# A helical minibinder against phosphoglycolate phosphatase

A surface that mixes charged groups, exposed backbone and aromatic rings poses a chemical problem: a binder must cover the nonpolar parts while compensating the polar ones for the water they lose. The surface here belongs to phosphoglycolate phosphatase from Lentisphaerota, and the binder has 63 residues. All structures and binding outcomes below come from computation, not experiment.

Target sequence: MKDNHCVIFDLDGTLADTIRDIAASVNRTRQDYGLPELPIDQIVSYTGDGARKLLERSFTDHPIDWDEGLQKMIRHYYDHPAENTALYPGVAEGLAKLKAAGWKLAVVTNKPGIVAREILKALDIAKYLDDIIGGNDGFPLKPDPEAIFHLMKKYGTAPENAWILGDNHTDMNSAAMAGINGAYASWGFGFPADTVFKIKVDSFEQFTGCLLKGE

Starting binder: PPSRLEVIRAVSAYVQKFDADPSPEVKEEVLRGYRELRAQFADDPESAPYKLLSAVIEPLERR

In silico complex, binder last:
Amino acid sequence: MKDNHCVIFDLDGTLADTIRDIAASVNRTRQDYGLPELPIDQIVSYTGDGARKLLERSFTDHPIDWDEGLQKMIRHYYDHPAENTALYPGVAEGLAKLKAAGWKLAVVTNKPGIVAREILKALDIAKYLDDIIGGNDGFPLKPDPEAIFHLMKKYGTAPENAWILGDNHTDMNSAAMAGINGAYASWGFGFPADTVFKIKVDSFEQFTGCLLKGE
Amino acid sequence: PPSRLEVIRAVSAYVQKFDADPSPEVKEEVLRGYRELRAQFADDPESAPYKLLSAVIEPLERR
């Protein structure tokens, strides 16, 4: 097939349930500053807008040197990338099916790229991905569509053949800003807000089924 | 009452709203929203939603 198709995935809350390891990285950083742990649900509510925002929101009770704190938090996560992280059901099989069908597959995440790559390797799905772009890999954070445009150009993918799958408003907004197909993953811990999307899917298997039927 | 995940999502939305506009008017709106949500769990102050909402209300009141 000469018509190149691609899917751009978010990581957190889309491919993998990363809540516990995100919370651990925050709370290890808080321990470095002698601070009590935050509840996991509070930390989850702070995610989605990149590591710097996660850090700032997690230290409203005790402001710190943000550059130093960010380095510590990334280091903690890098050292423990997937201790309590698992793929959502159907992800590995669905990625294999899409790859076998000739689709270009990428991750675009606001999570730091060095951490994202370790997670995807530890979960044994990096082998299916043509590209992995994290929050500090030279592109503005989602919902800015620059990373998406870069990948579409690289793959030769027309807008009608490009998809974003994500669980958060930043994903759906980036798909809209890029003029491509947004799929909302209802199983994650992000939220769609008032965003528009082309389809809502309740499992990864449903998502891959929708795409492969439309070939 | 709202589910645990629905409360987390509501908190995330308010966090983003206040980050975008930290005015006294938005602060009051956000606090009102948190308090209205917490009130729905008043019969169980040890519940995860009640604790989450208390954890975000208290620092915001002091700011």

The binder's first helix lies across the target's Asp41 to Tyr46 stretch and reaches the loop around Phe191. Binder Arg4 and Asp19 form salt bridges with target Asp41 and Arg57, respectively, while the third helix meets Asp41 and Gln42. Each candidate is made from, and compared with, the best design so far, called the template.

## The Phe189 loop and the Asp41–Gln42 patch

The first candidate carries L5Q and is predicted to bind more weakly than the template. Leu5, on the first helix, only grazes target Gly188 and Phe189. With glutamine the complex has no reliable placement, so contacts cannot explain the loss, though an amide may suit the aromatic neighbor less well. Leu5 stays.

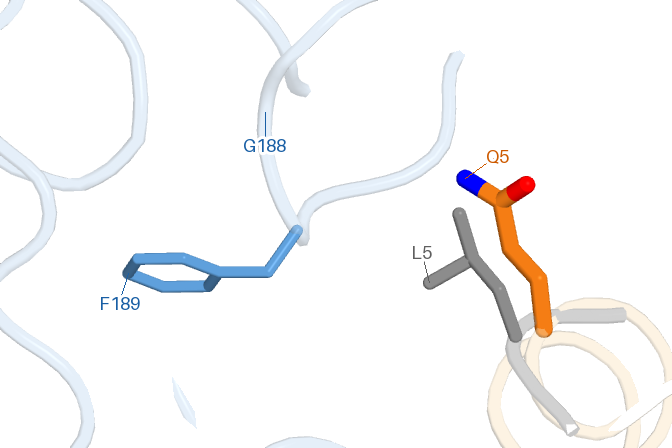
L5Q beside target Gly188 and Phe189, with the old side chain gray, the new one orange and target residues blue. Throughout, dashed lines are the polar contacts of just the one model drawn; the description keeps to bonds found in a majority of the models.

The L52H candidate is predicted to bind much more tightly than the template. Histidine rests against target Asp41 and Gln42, as leucine does, while binder Leu5 now packs against Phe189 and Ala55 against Pro39. A flat, polar ring plausibly suits these polar neighbors and helps both helices settle. This candidate becomes the template.

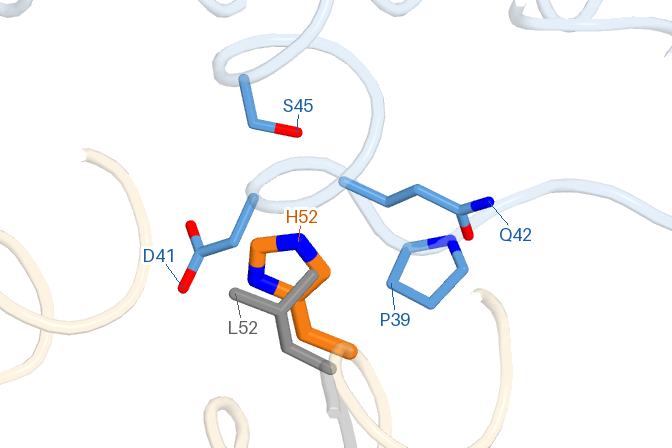
L52H with target Pro39, Asp41, Gln42 and Ser45.

With K51R, A55I and V56F together, computed binding suffers greatly. In the template's third helix, Lys51 brushes target Pro39, Ala55 packs against it, and Val56 meets Gln42. The candidate has no dependable binding mode. Added bulk may crowd this face, but no single mutation can be blamed, and none is kept.

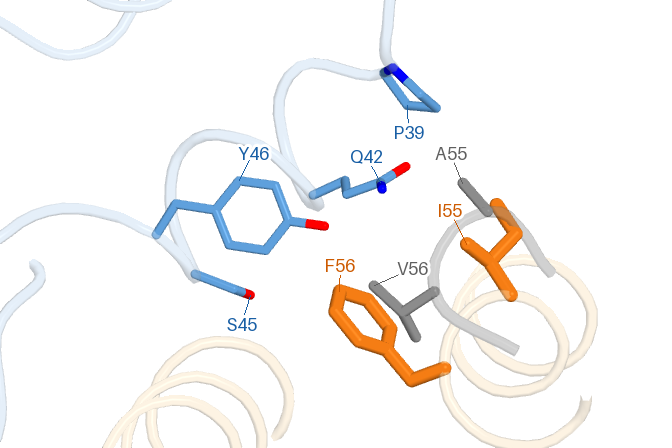
V56F and A55I with target Pro39, Gln42, Ser45 and Tyr46.

## Around Ser45 and Tyr46

Once V11L is in the sequence, predicted affinity is much lower. Val11, on the first helix, sits against target Ser45, and the leucine version cannot be placed with confidence. Both side chains are nonpolar, so shape is the likely issue: leucine reaches farther, perhaps into space the target occupies. Valine remains.

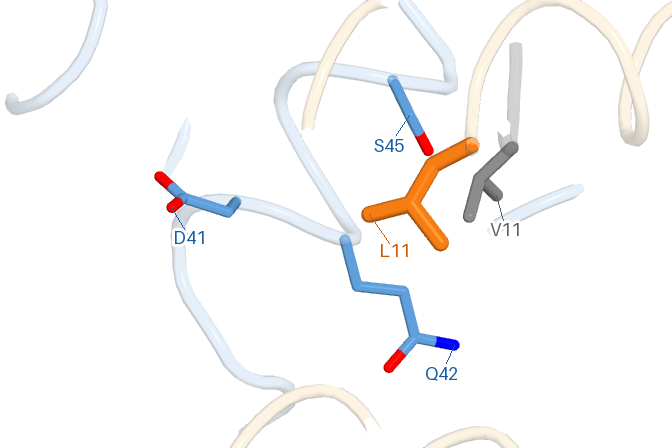
V11L with target Asp41, Gln42 and Ser45.

Given I8N, the candidate is expected to fall far short of the template. Ile8 covers target Asp41, Val44 and Ser45. Asn8 still touches Asp41 and hydrogen-bonds to it, and its backbone bonds to Ser45, but the Val44 contact disappears. Binder Arg4 also stops packing on Asp41, and Leu5 on Phe189. New hydrogen bonds apparently cannot repay the lost nonpolar cover, and Ile8 stays.

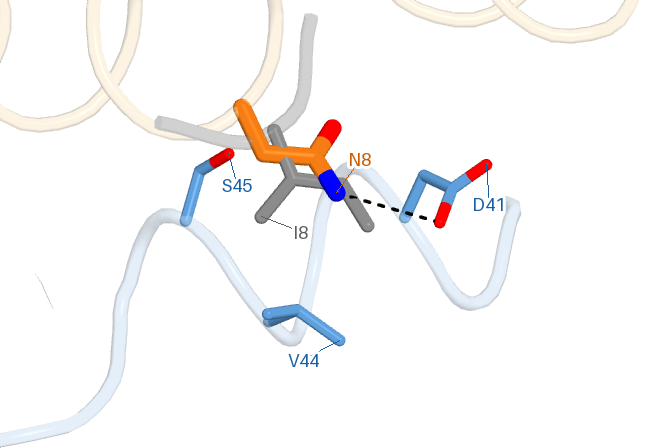
I8N with target Asp41, Val44 and Ser45.

Set against the template, the H52A candidate is predicted to bind far more weakly. Alanine removes the ring that lies on target Asp41 and Gln42, and no trustworthy arrangement emerges. A methyl group probably neither fills the space nor complements its polarity. His52 is retained.

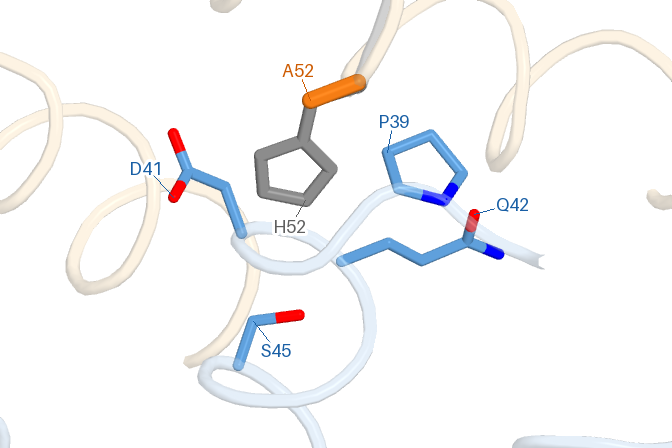
H52A laid onto the template's pose, with target Pro39, Asp41, Gln42 and Ser45.

The V15D candidate binds much less tightly than the template in the prediction. Val15 packs against target Tyr46 and Arg57, whereas the aspartate version has no well-defined position on the target. Although a nearby arginine might seem to invite an acid, stripping water from a carboxylate beside the tyrosine ring may cost more than pairing could return. The mutation is dropped.

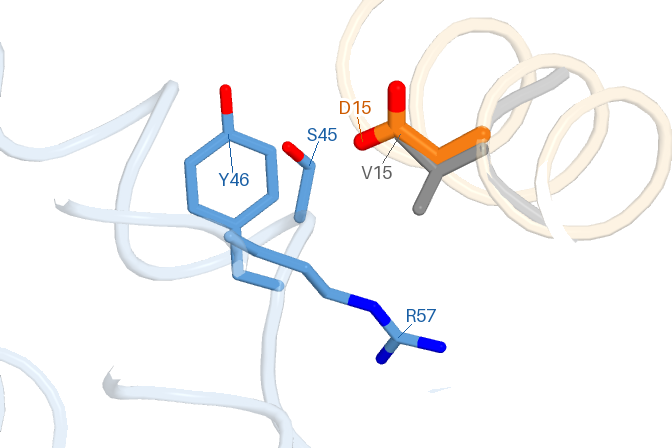
V15D laid onto the template's pose, with target Ser45, Tyr46 and Arg57.

## Between Thr47 and Phe191

With S12K, V15I and Q16H together, computed binding improves. Ser12 hydrogen-bonds to the backbone of target Ser45. The longer Lys12 instead bonds to the backbones of Val44 and Thr47 and to the Thr47 side chain, keeps the packing on Ser45 and Phe191, and adds Gly190. Lysine offers both a carbon chain for packing and an ammonium tip that can donate to several oxygens.

Ile15 keeps the Tyr46 contact but leaves Arg57. His16 gives up glutamine's hydrogen bond to Asp49 and lies against target His169 and Phe191. On the third helix, His52 gains a hydrogen bond to Ser45 and Val56 meets Tyr46. This comparison cannot divide the credit among the mutations, and all three enter the template.

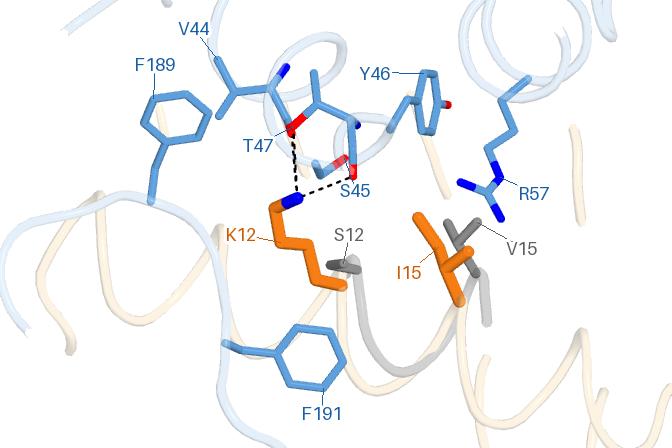
S12K and V15I with target Val44, Ser45, Tyr46, Thr47, Arg57, Phe189 and Phe191.

Once I8A, K12D and H52F are introduced, predicted affinity is far lower, with no credible bound arrangement. Alanine shortens the side chain covering target Val44, aspartate cannot donate lysine's hydrogen bonds to Val44 and Thr47, and phenylalanine cannot make histidine's bond to Ser45. Any of these could matter, and the set is discarded.

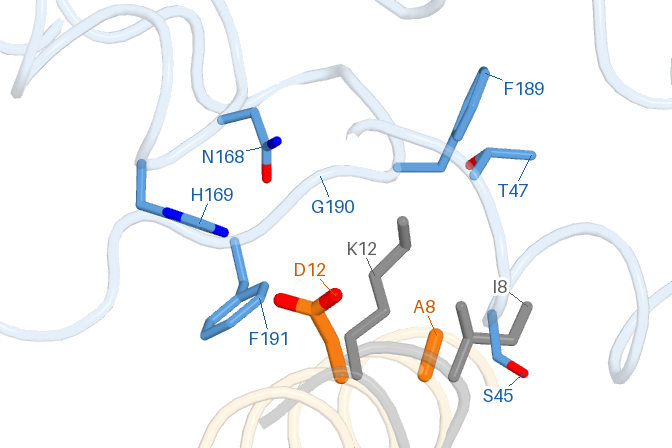
K12D and I8A laid onto the template's pose, with target Ser45, Thr47, Asn168, His169, Phe189, Gly190 and Phe191.

## From Gln42 to Thr60

Given H52Y, the candidate is expected to fall short of the template. Tyrosine preserves the packing on target Asp41 and Gln42 and hydrogen-bonds to the Asp41 backbone, but histidine's bond to Ser45 is gone, and binder Val56 leaves Tyr46. With leucine and alanine also faring worse, the position seems to favor histidine's particular size and polarity. It stays.

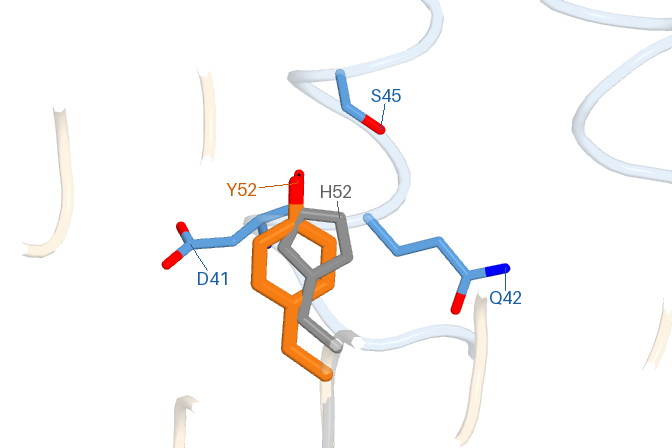
H52Y with target Asp41, Gln42 and Ser45.

Compared with the template, the P59E candidate is predicted to bind more tightly. Pro59, late in the third helix, hardly reaches target Thr60, whereas glutamate packs against it and forms a hydrogen bond. His52 adds a bond to the Asp41 backbone, although Ile8 loses its contact with Ser45 and Val56 with Tyr46. The gain may reflect the new polar partner, a more regular helix without proline, or both. Glu59 joins the template.

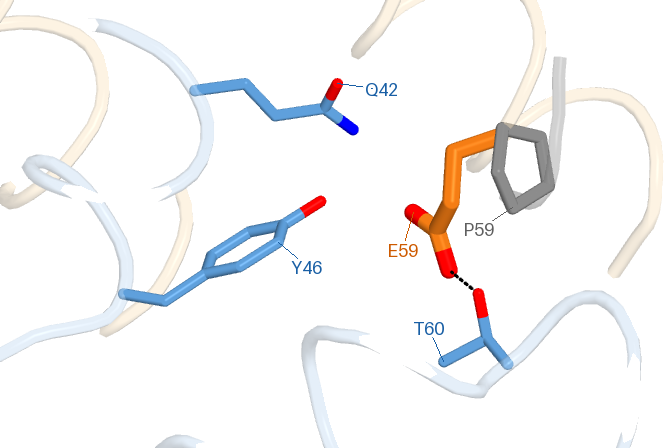
P59E with target Gln42, Tyr46 and Thr60.

## The Ser186–Phe191 loop and its neighbors

The candidate with R9E, K12I and L60I is predicted to bind far less tightly than the template. Arg9 hydrogen-bonds to the backbone of target Ser186, Gly188 and Gly190, Lys12 bonds to Val44 and Thr47, and Leu60 has no lasting target contact. The candidate finds no convincing placement. Neither glutamate nor isoleucine has a side chain that donates to backbone carbonyls, a plausible cause, though the effects are not separated. The template stands.

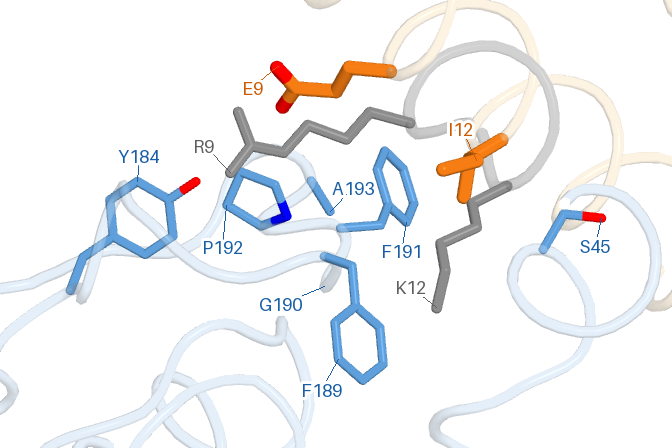
K12I and R9E laid onto the template's pose, with target Ser45, Tyr184, Phe189, Gly190, Phe191, Pro192 and Ala193.

With L5Q, K12V and I15F, computed binding suffers severely, and the geometry of the complex is uncertain. The mutations put an amide in place of the leucine on target Phe189, remove the ammonium group near Thr47, and enlarge the residue lying on Ser45 and Tyr46. L5Q alone is unfavorable in the starting design, but its share here is unknown. None is carried forward.

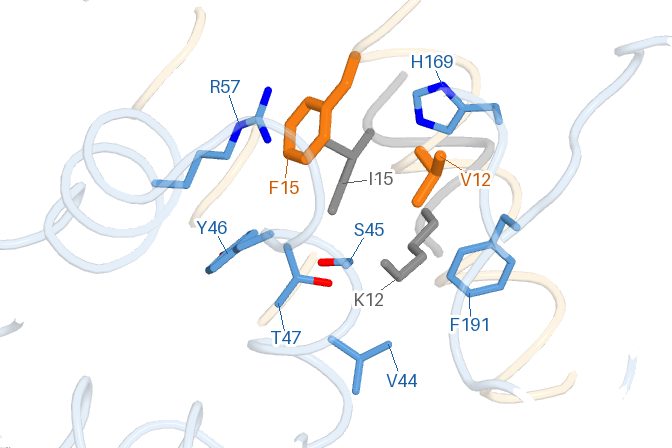
K12V and I15F with target Val44, Ser45, Tyr46, Thr47, Arg57, His169 and Phe191.

## Thr60, Thr47 and Pro39

Once R63I is in place, predicted affinity is lower. The binder's terminal Arg63 only skims target Thr60, and isoleucine makes no persistent contact, while binder Glu59 gains a hydrogen bond to Tyr46. These contacts do not explain the decline. Arginine may simply suit an exposed chain end better, and it stays.

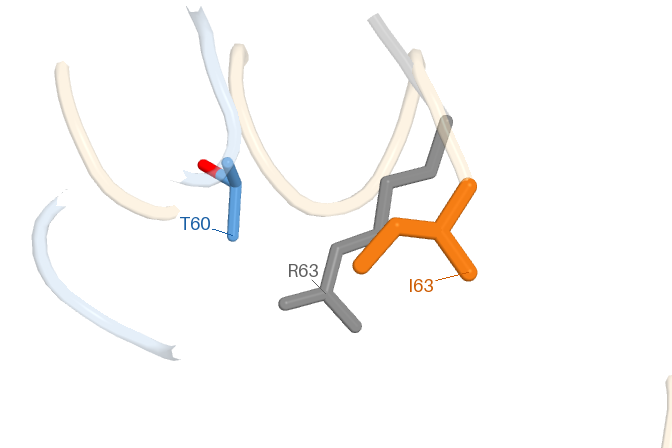
R63I with target Thr60.

Given K12S, the candidate is expected to trail the template. Serine restores the original hydrogen bond to the backbone of target Ser45 and still touches Ser45 and Phe191, while binder Ile8 regains Ser45. The bonds to Val44 and Thr47 and the packing on Gly190 vanish. This reversion isolates a contribution from Lys12, probably owed to its reach and donor tip, and lysine is kept.

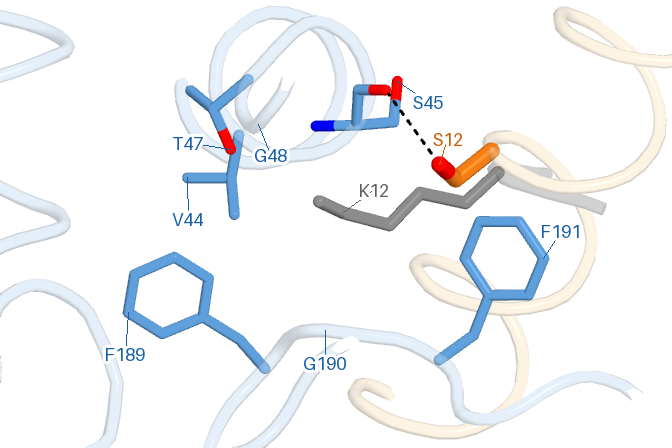
K12S with target Val44, Ser45, Thr47, Gly48, Phe189, Gly190 and Phe191.

Measured against the template by prediction, the candidate with K51R, A55V and V56N binds more weakly. Arg51 loses lysine's light touch on target Pro39, Val55 trades alanine's packing there for a glancing contact with Gln42, and Asn56 no longer holds Gln42. His52 loses its bond to the Asp41 backbone, although Ile8 regains Ser45. The third helix appears to sit less snugly, with no one mutation identifiable as the cause. The template is unchanged.

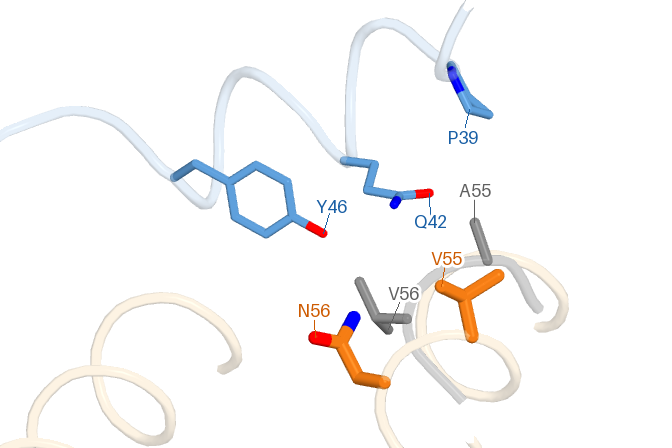
A55V and V56N with target Pro39, Gln42 and Tyr46.

## What the site asks of a binder

The best design overall carries S12K, V15I, Q16H, L52H and P59E. It is predicted to bind far better than the starting binder, with a confidently modelled interface.

Final binder: PPSRLEVIRAVKAYIHKFDADPSPEVKEEVLRGYRELRAQFADDPESAPYKHLSAVIEELERR

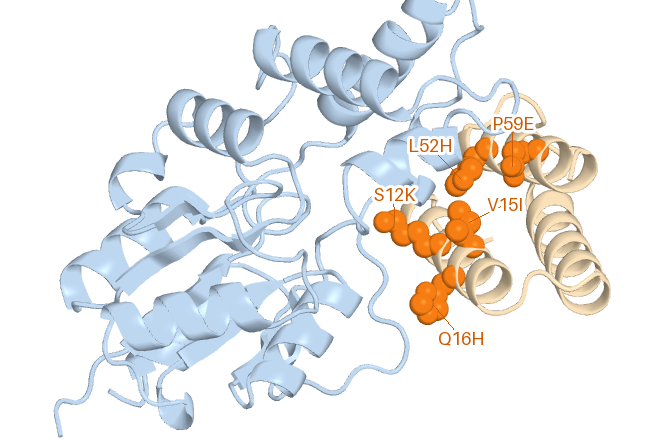
The final complex, with the target pale blue, the binder pale orange and side chains that differ from the start as orange spheres.

On the first helix, the predictions favor nonpolar side chains of fitting size: Leu5 against target Phe189, Ile8 over Asp41 and Val44, Val11 on Ser45, and Ile15 on Ser45 and Tyr46. They also favor a long donor, Lys12, reaching Val44 and Thr47. Binder Arg9 bonds to the target's loop backbone, Ala13 and His16 meet Phe191, and Arg4 and Asp19 keep their salt bridges, although none of these is tested alone.

On the third helix, the predictions favor His52, a compact polar ring that serves target Asp41, Gln42 and Ser45, and Glu59 beside Thr60. Small nonpolar residues at 55 and 56 accompany the best design, on evidence from combined mutations only, and arginine is preferred to isoleucine at 63.

The changes to avoid, by the same predictions, are the polar replacements tried at binder positions 5, 8 and 15, extra length at 11, loss of the long donor at 12, and leucine, alanine or tyrosine at 52. A new hydrogen bond appears most useful here when it leaves the surrounding fit largely intact.